Target, acyl-coenzyme A thioesterase 13: MLLFIPFLVIQMKLHSATPGKVVCEMKVEEEHTNRGGTLHGGLTATLVDVVSTAALLYTERAAPGVSVDMNITYTSAAKIGEDILITAQILKQGKTLAFATVDLTNKATGKLIAQGRHTKFLGN

Starting nanobody, numbered sequentially along its chain: QVQLVESGGGLVQPGGSLRLSCAASGFTSSNSFDTWVRQAPGKGPEWIAVIIFDVPLIRTDSTKGRFTISRDNAKNTLYLQMTSLKPEDTALYYCAKLALPPRGRLRYYRGPGTQVTVSS

A model of the two together, with the target as the first chain:
């Protein structure tokens, strides 16, 4: 029996990783876009969440945390066939909170697609 | 319904090997970060290995070269191959997944863990 989960398939490559900084690469495919052929704003928010969490896991404290606040500014469209870079960076990691930025940029041109800020609660 | 169940722990002598398994149900492995975490008594959790989508990454220098993370997507099973085990590797080992449900946010799931004890 095949189990089908109606789930968005995100195929990213890890472009680079250093402590507190992760860069992922994704090609925009039709399944990632709205009817107009541009990257869904909701998926952009998901990429901010996913890649900033990866950056946290790459720190010495390695706690994935729980989202407290996420703010995303959308500046331009990303279209089917374009490669995008998702660059997450931990700005500060205290005992209780971590603060990250995430930039989505067009890989070929460097044009900013969106910029996110993500605050995560690390717990005890 | 998401479930994670670890197996393969036990008592092993120093220098020995173990392969831990984590059976997953209720989601696909390709849409998650798959991780192994260990926690020794009186210590905080240590994130030792992660697969970011399909790219494995070993997190800690103390286990680099000795531990290997892998995943079998057809079986929805995550593995941790451990070799050259040392007494300081004694801990509860559990898998954790950060997964995207069909709607909502990235969610954290973990299993109950499997005990690894390395002693003479």
């Amino acid at each position: 029996m095949l189990l089908f989960i109606p789930f968005l398939v995100i195929q990213m490559k890890l472009h680079s990783a250093t402590p507190g900084k992760v860069v992922c690469e994704m090609k925009v495919e039709e399944e990632h876009t709205n009817r107009g052929g541009t990257l869904h704003g909701g998926l952009t928010a998901t990429l901010v969440d996913v890649v900033s969490t990866a950056a946290l896991l790459y720190t010495e404290r390695a706690a994935p945390g729980v989202s407290v606040d996420m703010n995303i500014t959308y500046t331009s469209a990303a279209k089917i066939g374009e490669d995008i870079l998702i660059t997450a960076q931990i700005l500060k990691q205290g005992k209780t909170l971590a603060f990250a930025t995430v930039d989505l940029t067009n890989k070929a041109t460097g044009k900013l697609i969106a910029q996110g800020r993500h605050t995560k609660f690390l717990g005890n | 319904q998401v479930q994670l169940v670890e197996s393969g722990g036990g008592l092993v002598q120093p220098g020995g090997s173990l392969r831990l398994s984590c059976a997953a149900s209720g989601f696909t492995s390709s849409n998650s970060f798959d991780t192994w975490v260990r926690q020794a008594p009186g210590k905080g959790p240590e994130w030792i290995a992660v697969i970011i989508f399909d790219v494995p990454l070993i997190r800690t220098d103390s286990t680099k070269g000795r531990f290997t993370i892998s995943r079998d997507n057809a079986k929805n099973t995550l593995y941790l191959q451990m070799t050259s085990l040392k007494p300081e590797d004694t801990a509860l080992y559990y898998c954790a997944k950060l997964a995207l449900p069909p709607r909502g946010r990235l969610r954290y799931y973990r299993g109950p863990g499997t005990q690894v004890t390395v002693s003479s």

Every structure and every effect on binding described here came from computation, not experiment.

## Round 1: S30->R + L57->I

We began with two substitutions in the binder, S30->R + L57->I. In CDR1, S30 had no steady partner, while in CDR2, L57 lay against target Y58. The modelled interface deteriorated, and the starting design remained the parent. The variant could not be placed reliably on the target. Isoleucine may have fitted the tyrosine less well, but the bulky new arginine could equally have been responsible.

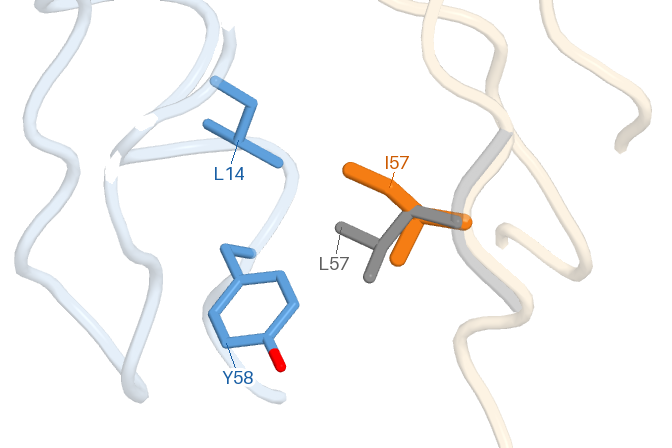
Binder L57->I near target L14 and Y58, laid onto the parent's pose, with the old side chain gray, the new one orange and target residues blue. Dashes in these pictures mark polar contacts in a single prediction; only those that persist from model to model count as bonds in the text.

## Round 2: F53->L

Next came F53->L, replacing a CDR2 ring that rested on target M12. Here too the modelled interface deteriorated, so the parent stayed. No dependable binding arrangement emerged. Since leucine is also hydrophobic, the size or flat shape of phenylalanine probably mattered.

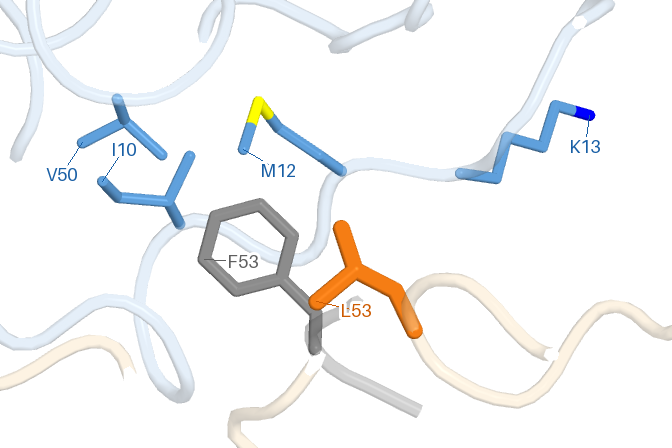
Binder F53->L with target I10, M12, K13 and V50.

## Round 3: F33->L

F33->L made the same exchange in CDR1, where the ring covered V50, T53, A54 and L57 on a target helix. The modelled interface improved, and this variant became the parent. Leucine kept the first three contacts and let go of target L57. It may have sat more comfortably on the helix in this background, though the contacts alone did not explain the gain.

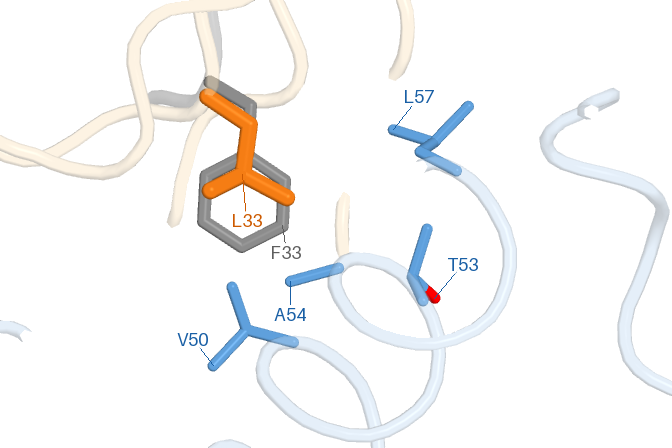
Binder F33->L with target V50, T53, A54 and L57.

## Round 4: L100->M

Over in CDR3, L100->M changed a leucine that touched target I10, T46 and V50. The modelled interface was essentially unchanged, and the parent kept its leucine. Methionine retained only the contact with I10, which suggested that this position could accept another hydrophobic side chain without needing identical packing.

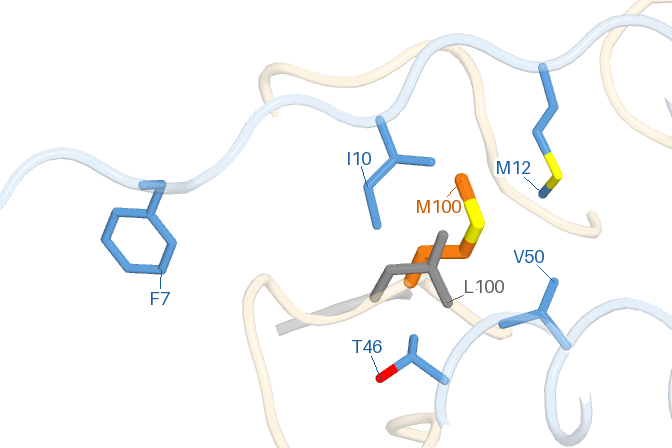
Binder L100->M among target F7, I10, M12, T46 and V50.

## Round 5: I52->E

I52->E put an acid in CDR2, where isoleucine had packed against target A54. The modelled interface deteriorated sharply, and the substitution was dropped. There was no trustworthy pose to inspect, but a likely cause was the cost of stripping water from a carboxylate to set it against a nonpolar surface.

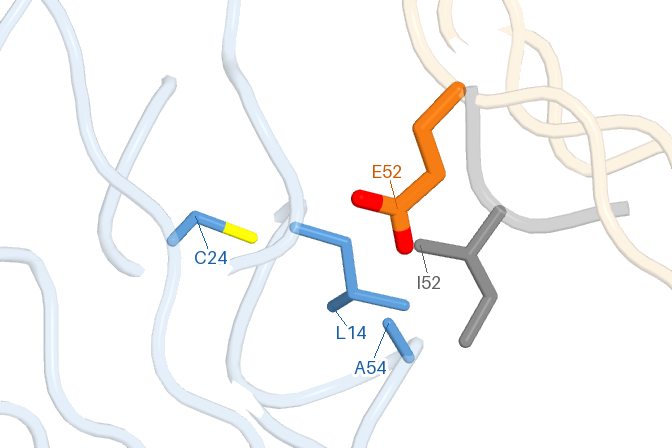
Binder I52->E with target L14, C24 and A54.

## Round 6: T28->I

Back in CDR1, T28->I replaced a threonine that only grazed target P6 and F7. This improved the modelled interface and was carried forward alongside L33. Yet the isoleucine made no consistent contact with the target, so direct packing offered no explanation. An effect on the loop's shape was one possibility.

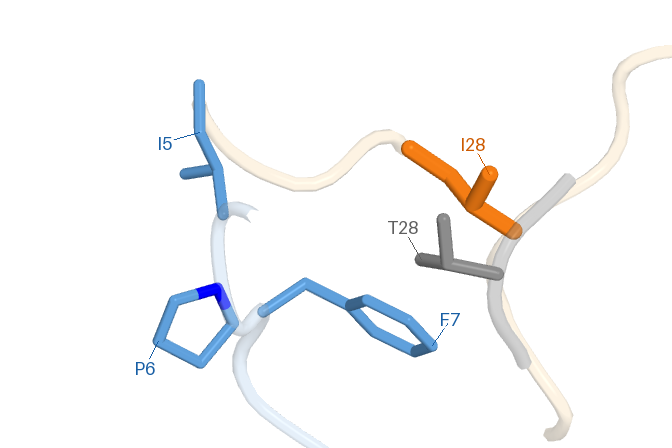
Binder T28->I near target I5, P6 and F7.

## Round 7: L33->F

L33->F restored the original ring, in a parent whose leucine touched target T53, A54 and L57. The modelled interface deteriorated, and leucine stayed. Phenylalanine reached all of those residues and V50 as well, so touching more of the target did not guarantee a better prediction. As in round 3, the smaller residue seemed to suit the surrounding sequence.

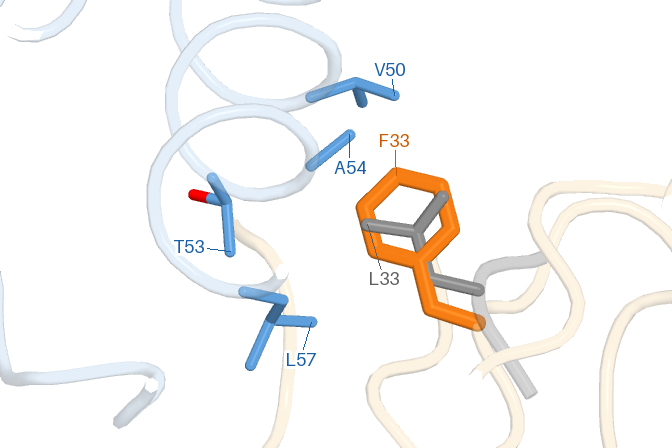
Binder L33->F against target V50, T53, A54 and L57.

## Round 8: N31->G

N31->G removed a CDR1 side chain. The asparagine had hydrogen-bonded to the backbone of target I10 and Q11 and packed against I10. A steep deterioration of the modelled interface followed, and the parent was retained. The variant found no convincing placement. Glycine may have left a gap at the interface, made the loop too flexible, or both.

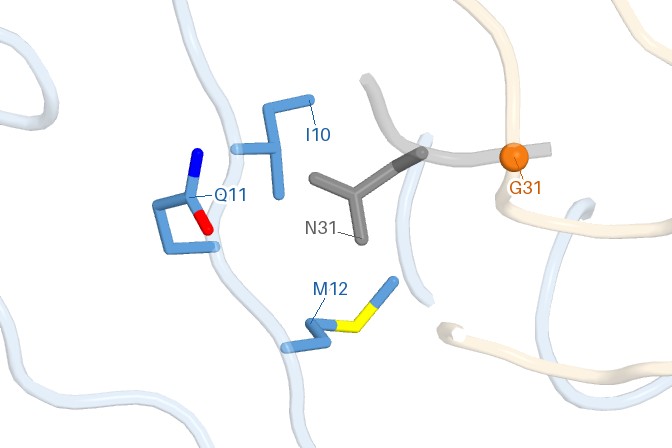
Binder N31->G laid onto the parent's pose, with target I10, Q11 and M12.

## Round 9: I28->P + L33->D

Both substitutions in I28->P + L33->D fell in CDR1. Binder I28 lacked a regular partner, whereas L33 sat on target T53, A54 and L57. The modelled interface deteriorated badly, and neither was kept. No reliable pose was obtained. Aspartate looked poorly suited to that largely nonpolar helix face, although proline could also have distorted the loop.

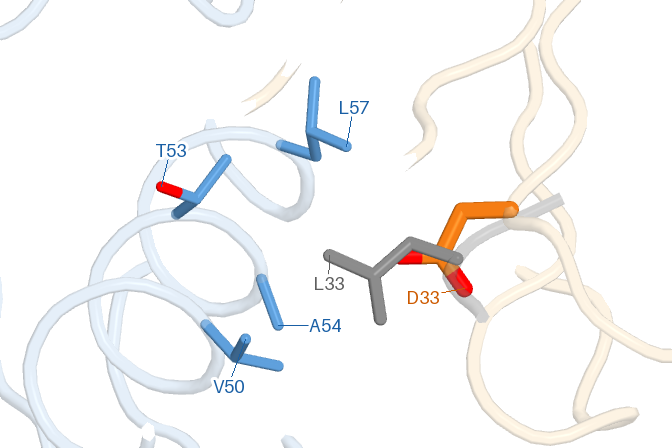
Binder L33->D with target V50, T53, A54 and L57.

## Round 10: N31->I + L33->H

N31->I + L33->H altered the asparagine bonded to the backbone of target I10 and Q11, together with the leucine on target T53, A54 and L57. With this pair the modelled interface deteriorated, leaving the parent in place.

The binder shifted. Its I31 touched I10 without the hydrogen bonds, H33 reached only target L57, and binder L100 lost target T46. The more polar histidine may have loosened the hold on the helix, but this round could not separate the two substitutions.

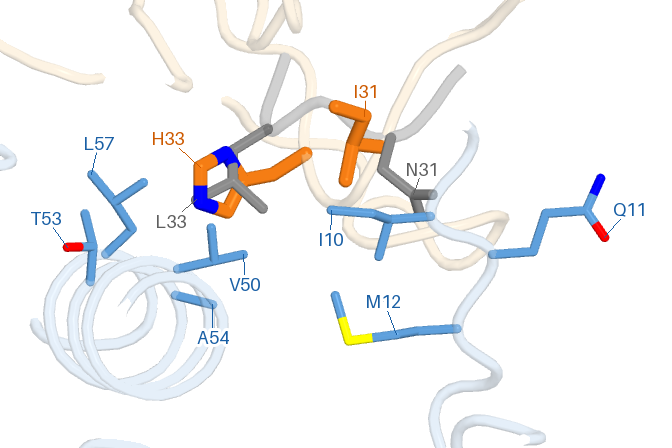
Binder N31->I + L33->H with target I10, Q11, M12, V50, T53, A54 and L57.

## Round 11: N31->I + P101->D

N31->I + P101->D again replaced the asparagine bonded to target I10 and Q11, now along with a CDR3 proline that had no stable contact. This time the modelled interface improved, and both substitutions entered the parent.

Binder I31 bridged target I10 and V50, while D101 merely brushed target P6. The asparagine's hydrogen bonds were evidently dispensable, perhaps because hydrophobic packing made up for them. Still, neither substitution was tested alone, so the credit belonged to the pair.

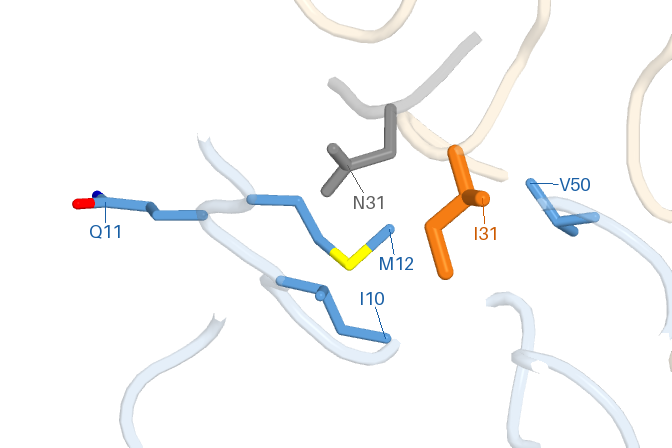
Binder N31->I with target I10, Q11, M12 and V50.

## Round 12: S29->M

S29->M lengthened a small CDR1 residue that lay against target P6 and hydrogen-bonded to its backbone. The modelled interface deteriorated severely, so serine remained.

Methionine contacted target L8 instead, and the pose moved. In CDR3, L98 traded target P64 for V50, L100 lost target T46, and L106 lost target T53. The longer side chain probably could not fit where serine had, and so disturbed contacts well beyond its own loop.

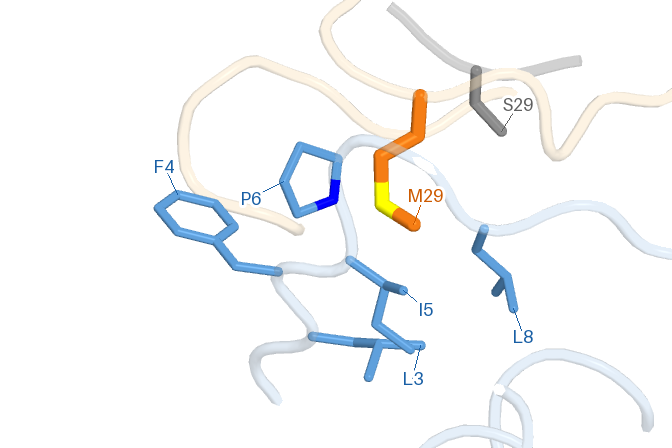
Binder S29->M beside target L3, F4, I5, P6 and L8.

## Round 13: L100->N

L100->N put a polar amide in place of the CDR3 leucine, which in this parent touched target T46. The result was a large deterioration of the modelled interface, and the variant was set aside.

Asparagine only skimmed target I5. Binder I31 moved from target V50 to T46, and binder I52 and F53 lost target L14 and C24, respectively. New contacts, from binder S30 to the target L8 backbone and from binder L98 to V50, did not compensate. Given that methionine had been tolerated, position 100 appeared to need hydrophobic character.

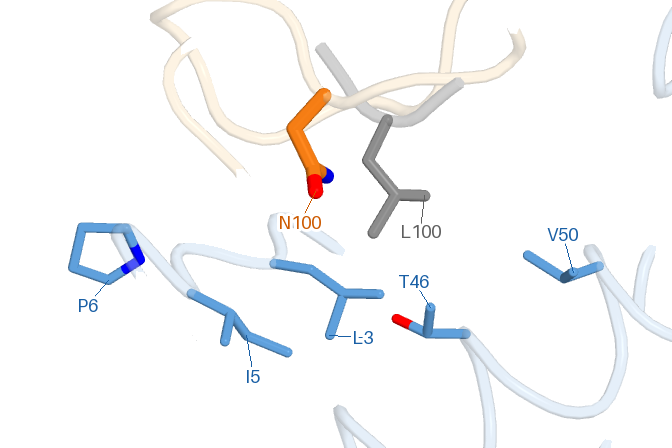
Binder L100->N with target L3, I5, P6, T46 and V50.

## Round 14: V55->G

In CDR2, V55->G took away the side chain that leaned on target L14. The modelled interface deteriorated greatly, and valine was retained. The variant had no well-defined position on the target. Losing a hydrophobic contact may have contributed, as may extra backbone freedom in the loop that carried I52 and F53.

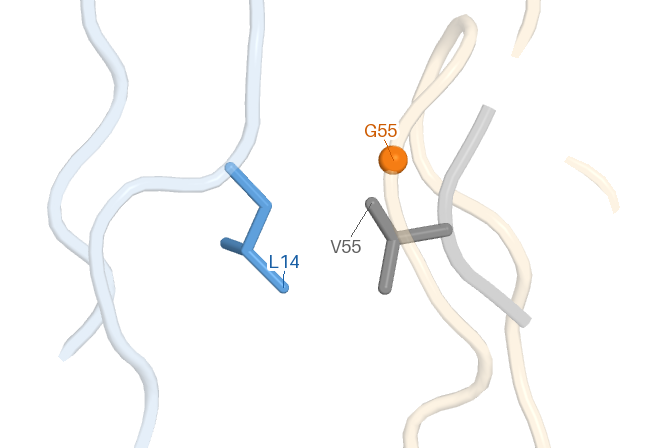
Binder V55->G beside target L14.

## Round 15: I28->V + L33->F

I28->V + L33->F made one CDR1 side chain smaller and another larger. By now I28 touched target P6, and L33 lay on target T53, A54 and L57. Together they improved the modelled interface, giving a new parent.

Binder V28 met target F7, and F33 added target V50. Binder I52 gained target L57 and Y58, and F53 gained target A54. Meanwhile I52 and V55 left target L14, and framework W47 left target L57.

Recall that phenylalanine had lost to leucine twice. Here it came with V28, in a parent already carrying I31 and D101, so the preference at position 33 seemed to depend on the rest of the binder.

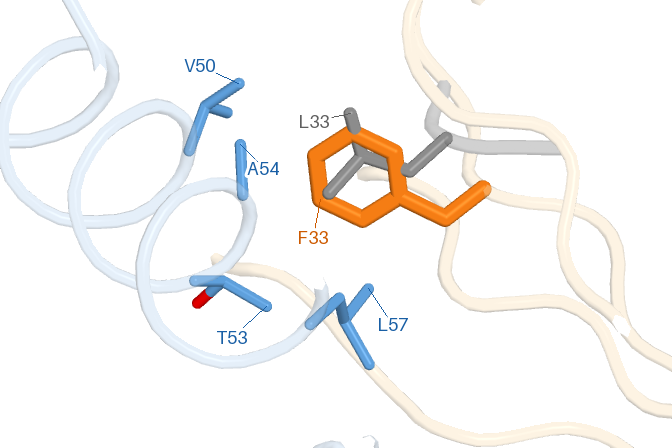
Binder L33->F with target V50, T53, A54 and L57.

## Round 16: I52->K + R59->A

I52->K + R59->A changed two CDR2 residues. I52 sat against target A54, L57 and Y58, while R59 hydrogen-bonded to the backbone of target T59 and touched A62. The modelled interface deteriorated drastically, and the parent stood. No credible pose remained. Lysine plausibly met the same difficulty as glutamate earlier, a charge in a hydrophobic patch, but losing the arginine could also have hurt.

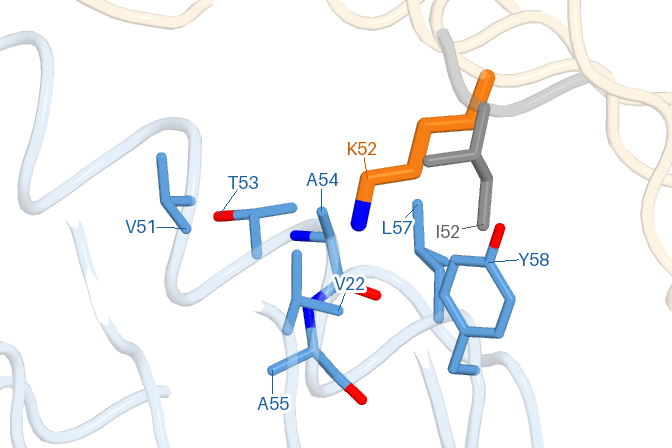
Binder I52->K laid onto the parent's pose, with target residues including A54, L57 and Y58.

## Round 17: F33->P + L106->I

F33->P + L106->I involved two residues on the same target helix. Binder F33 covered V50, T53, A54 and L57. In CDR3, L106 touched D49, V50 and T53, and its backbone hydrogen-bonded to D49. The modelled interface deteriorated heavily, and both substitutions were discarded.

In a shifted pose, P33 kept only target A54 and L57, and I106 only packing with D49. Binder I52, F53 and L98 each lost a contact, although T35, V55 and Y108 gained others. Proline's constrained backbone, isoleucine's branching near the main chain, or both may have spoiled the fit around target V50 and T53.

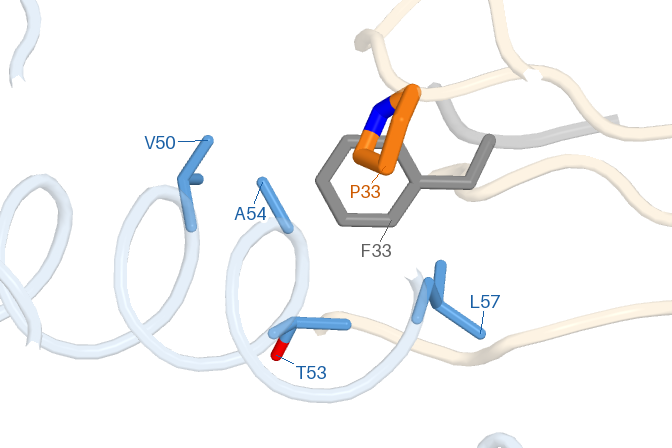
Binder F33->P against target V50, T53, A54 and L57.

## Round 18: R59->N + R103->H

R59->N + R103->H replaced two binder arginines. In CDR2, R59 bonded to the target T59 backbone and rested on A62, while in CDR3, R103 hardly reached target I5. The modelled interface deteriorated, so the arginines stayed.

N59 kept A62 but lost the hydrogen bond, and H103 remained marginal at I5. Binder V28, I52 and F53 lost target F7, L57 and A54, respectively, while V55 regained target L14. Asparagine may have been too short to reach the target backbone, though a contribution from histidine could not be excluded.

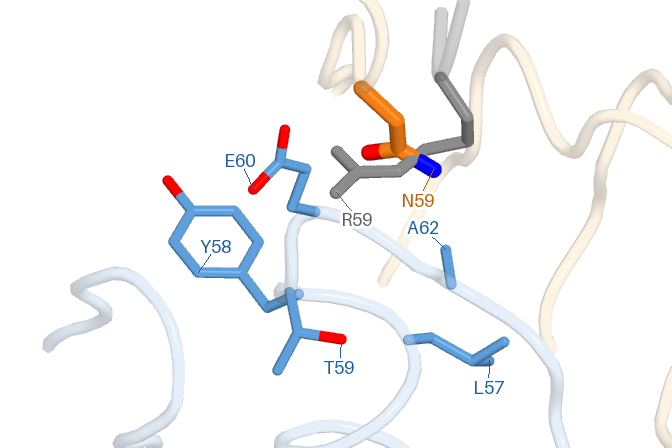
Binder R59->N with target L57, Y58, T59, E60 and A62.

## The design and its target

The best design overall came from round 15: QVQLVESGGGLVQPGGSLRLSCAASGFVSSISFDTWVRQAPGKGPEWIAVIIFDVPLIRTDSTKGRFTISRDNAKNTLYLQMTSLKPEDTALYYCAKLALDPRGRLRYYRGPGTQVTVSS

It differed from the start by T28->V + N31->I + P101->D. Its modelled interface was greatly improved, although the predicted complex carried only moderate confidence.

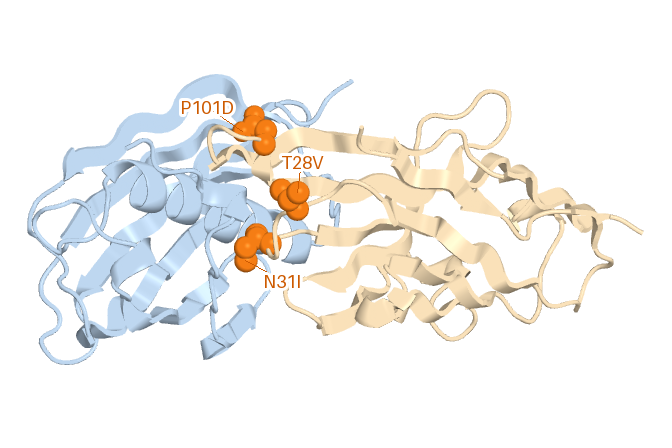
The whole final complex, with the target pale blue, the binder pale orange and side chains that differ from the start as orange spheres.

So what did this target want? The predictions favored hydrophobic coverage of the target helix from T46 to Y58. That meant phenylalanine or leucine at binder position 33, depending on context, and isoleucine at 52. It also meant phenylalanine at 53, which extended to target M12, L14 and C24, and a nonpolar residue at 100, where methionine did about as well as leucine. Binder L57 and L106 added to this coverage, while W47 and L98 met target P64.

Toward the target's N-terminus, the predictions favored a small serine at binder position 29, flanked by hydrophobic V28 and I31, each of which had arrived as part of a pair. A few polar links completed the modelled interface. Binder R59 reached the backbone of target T59, the backbones of binder G104 and L106 bonded to target T46 and D49, and binder R105 formed a salt bridge with D49. None of those links was tested in isolation.

The predictions disfavored charge at binder position 52, a polar residue at 100, bulk at 29 and loss of the ring at 53. They also disfavored glycine at 31 or 55, even though V55 made no steady contact in the best design. On the less direct evidence of paired substitutions, they favored keeping R59 and L106, and avoiding aspartate, histidine and proline at 33.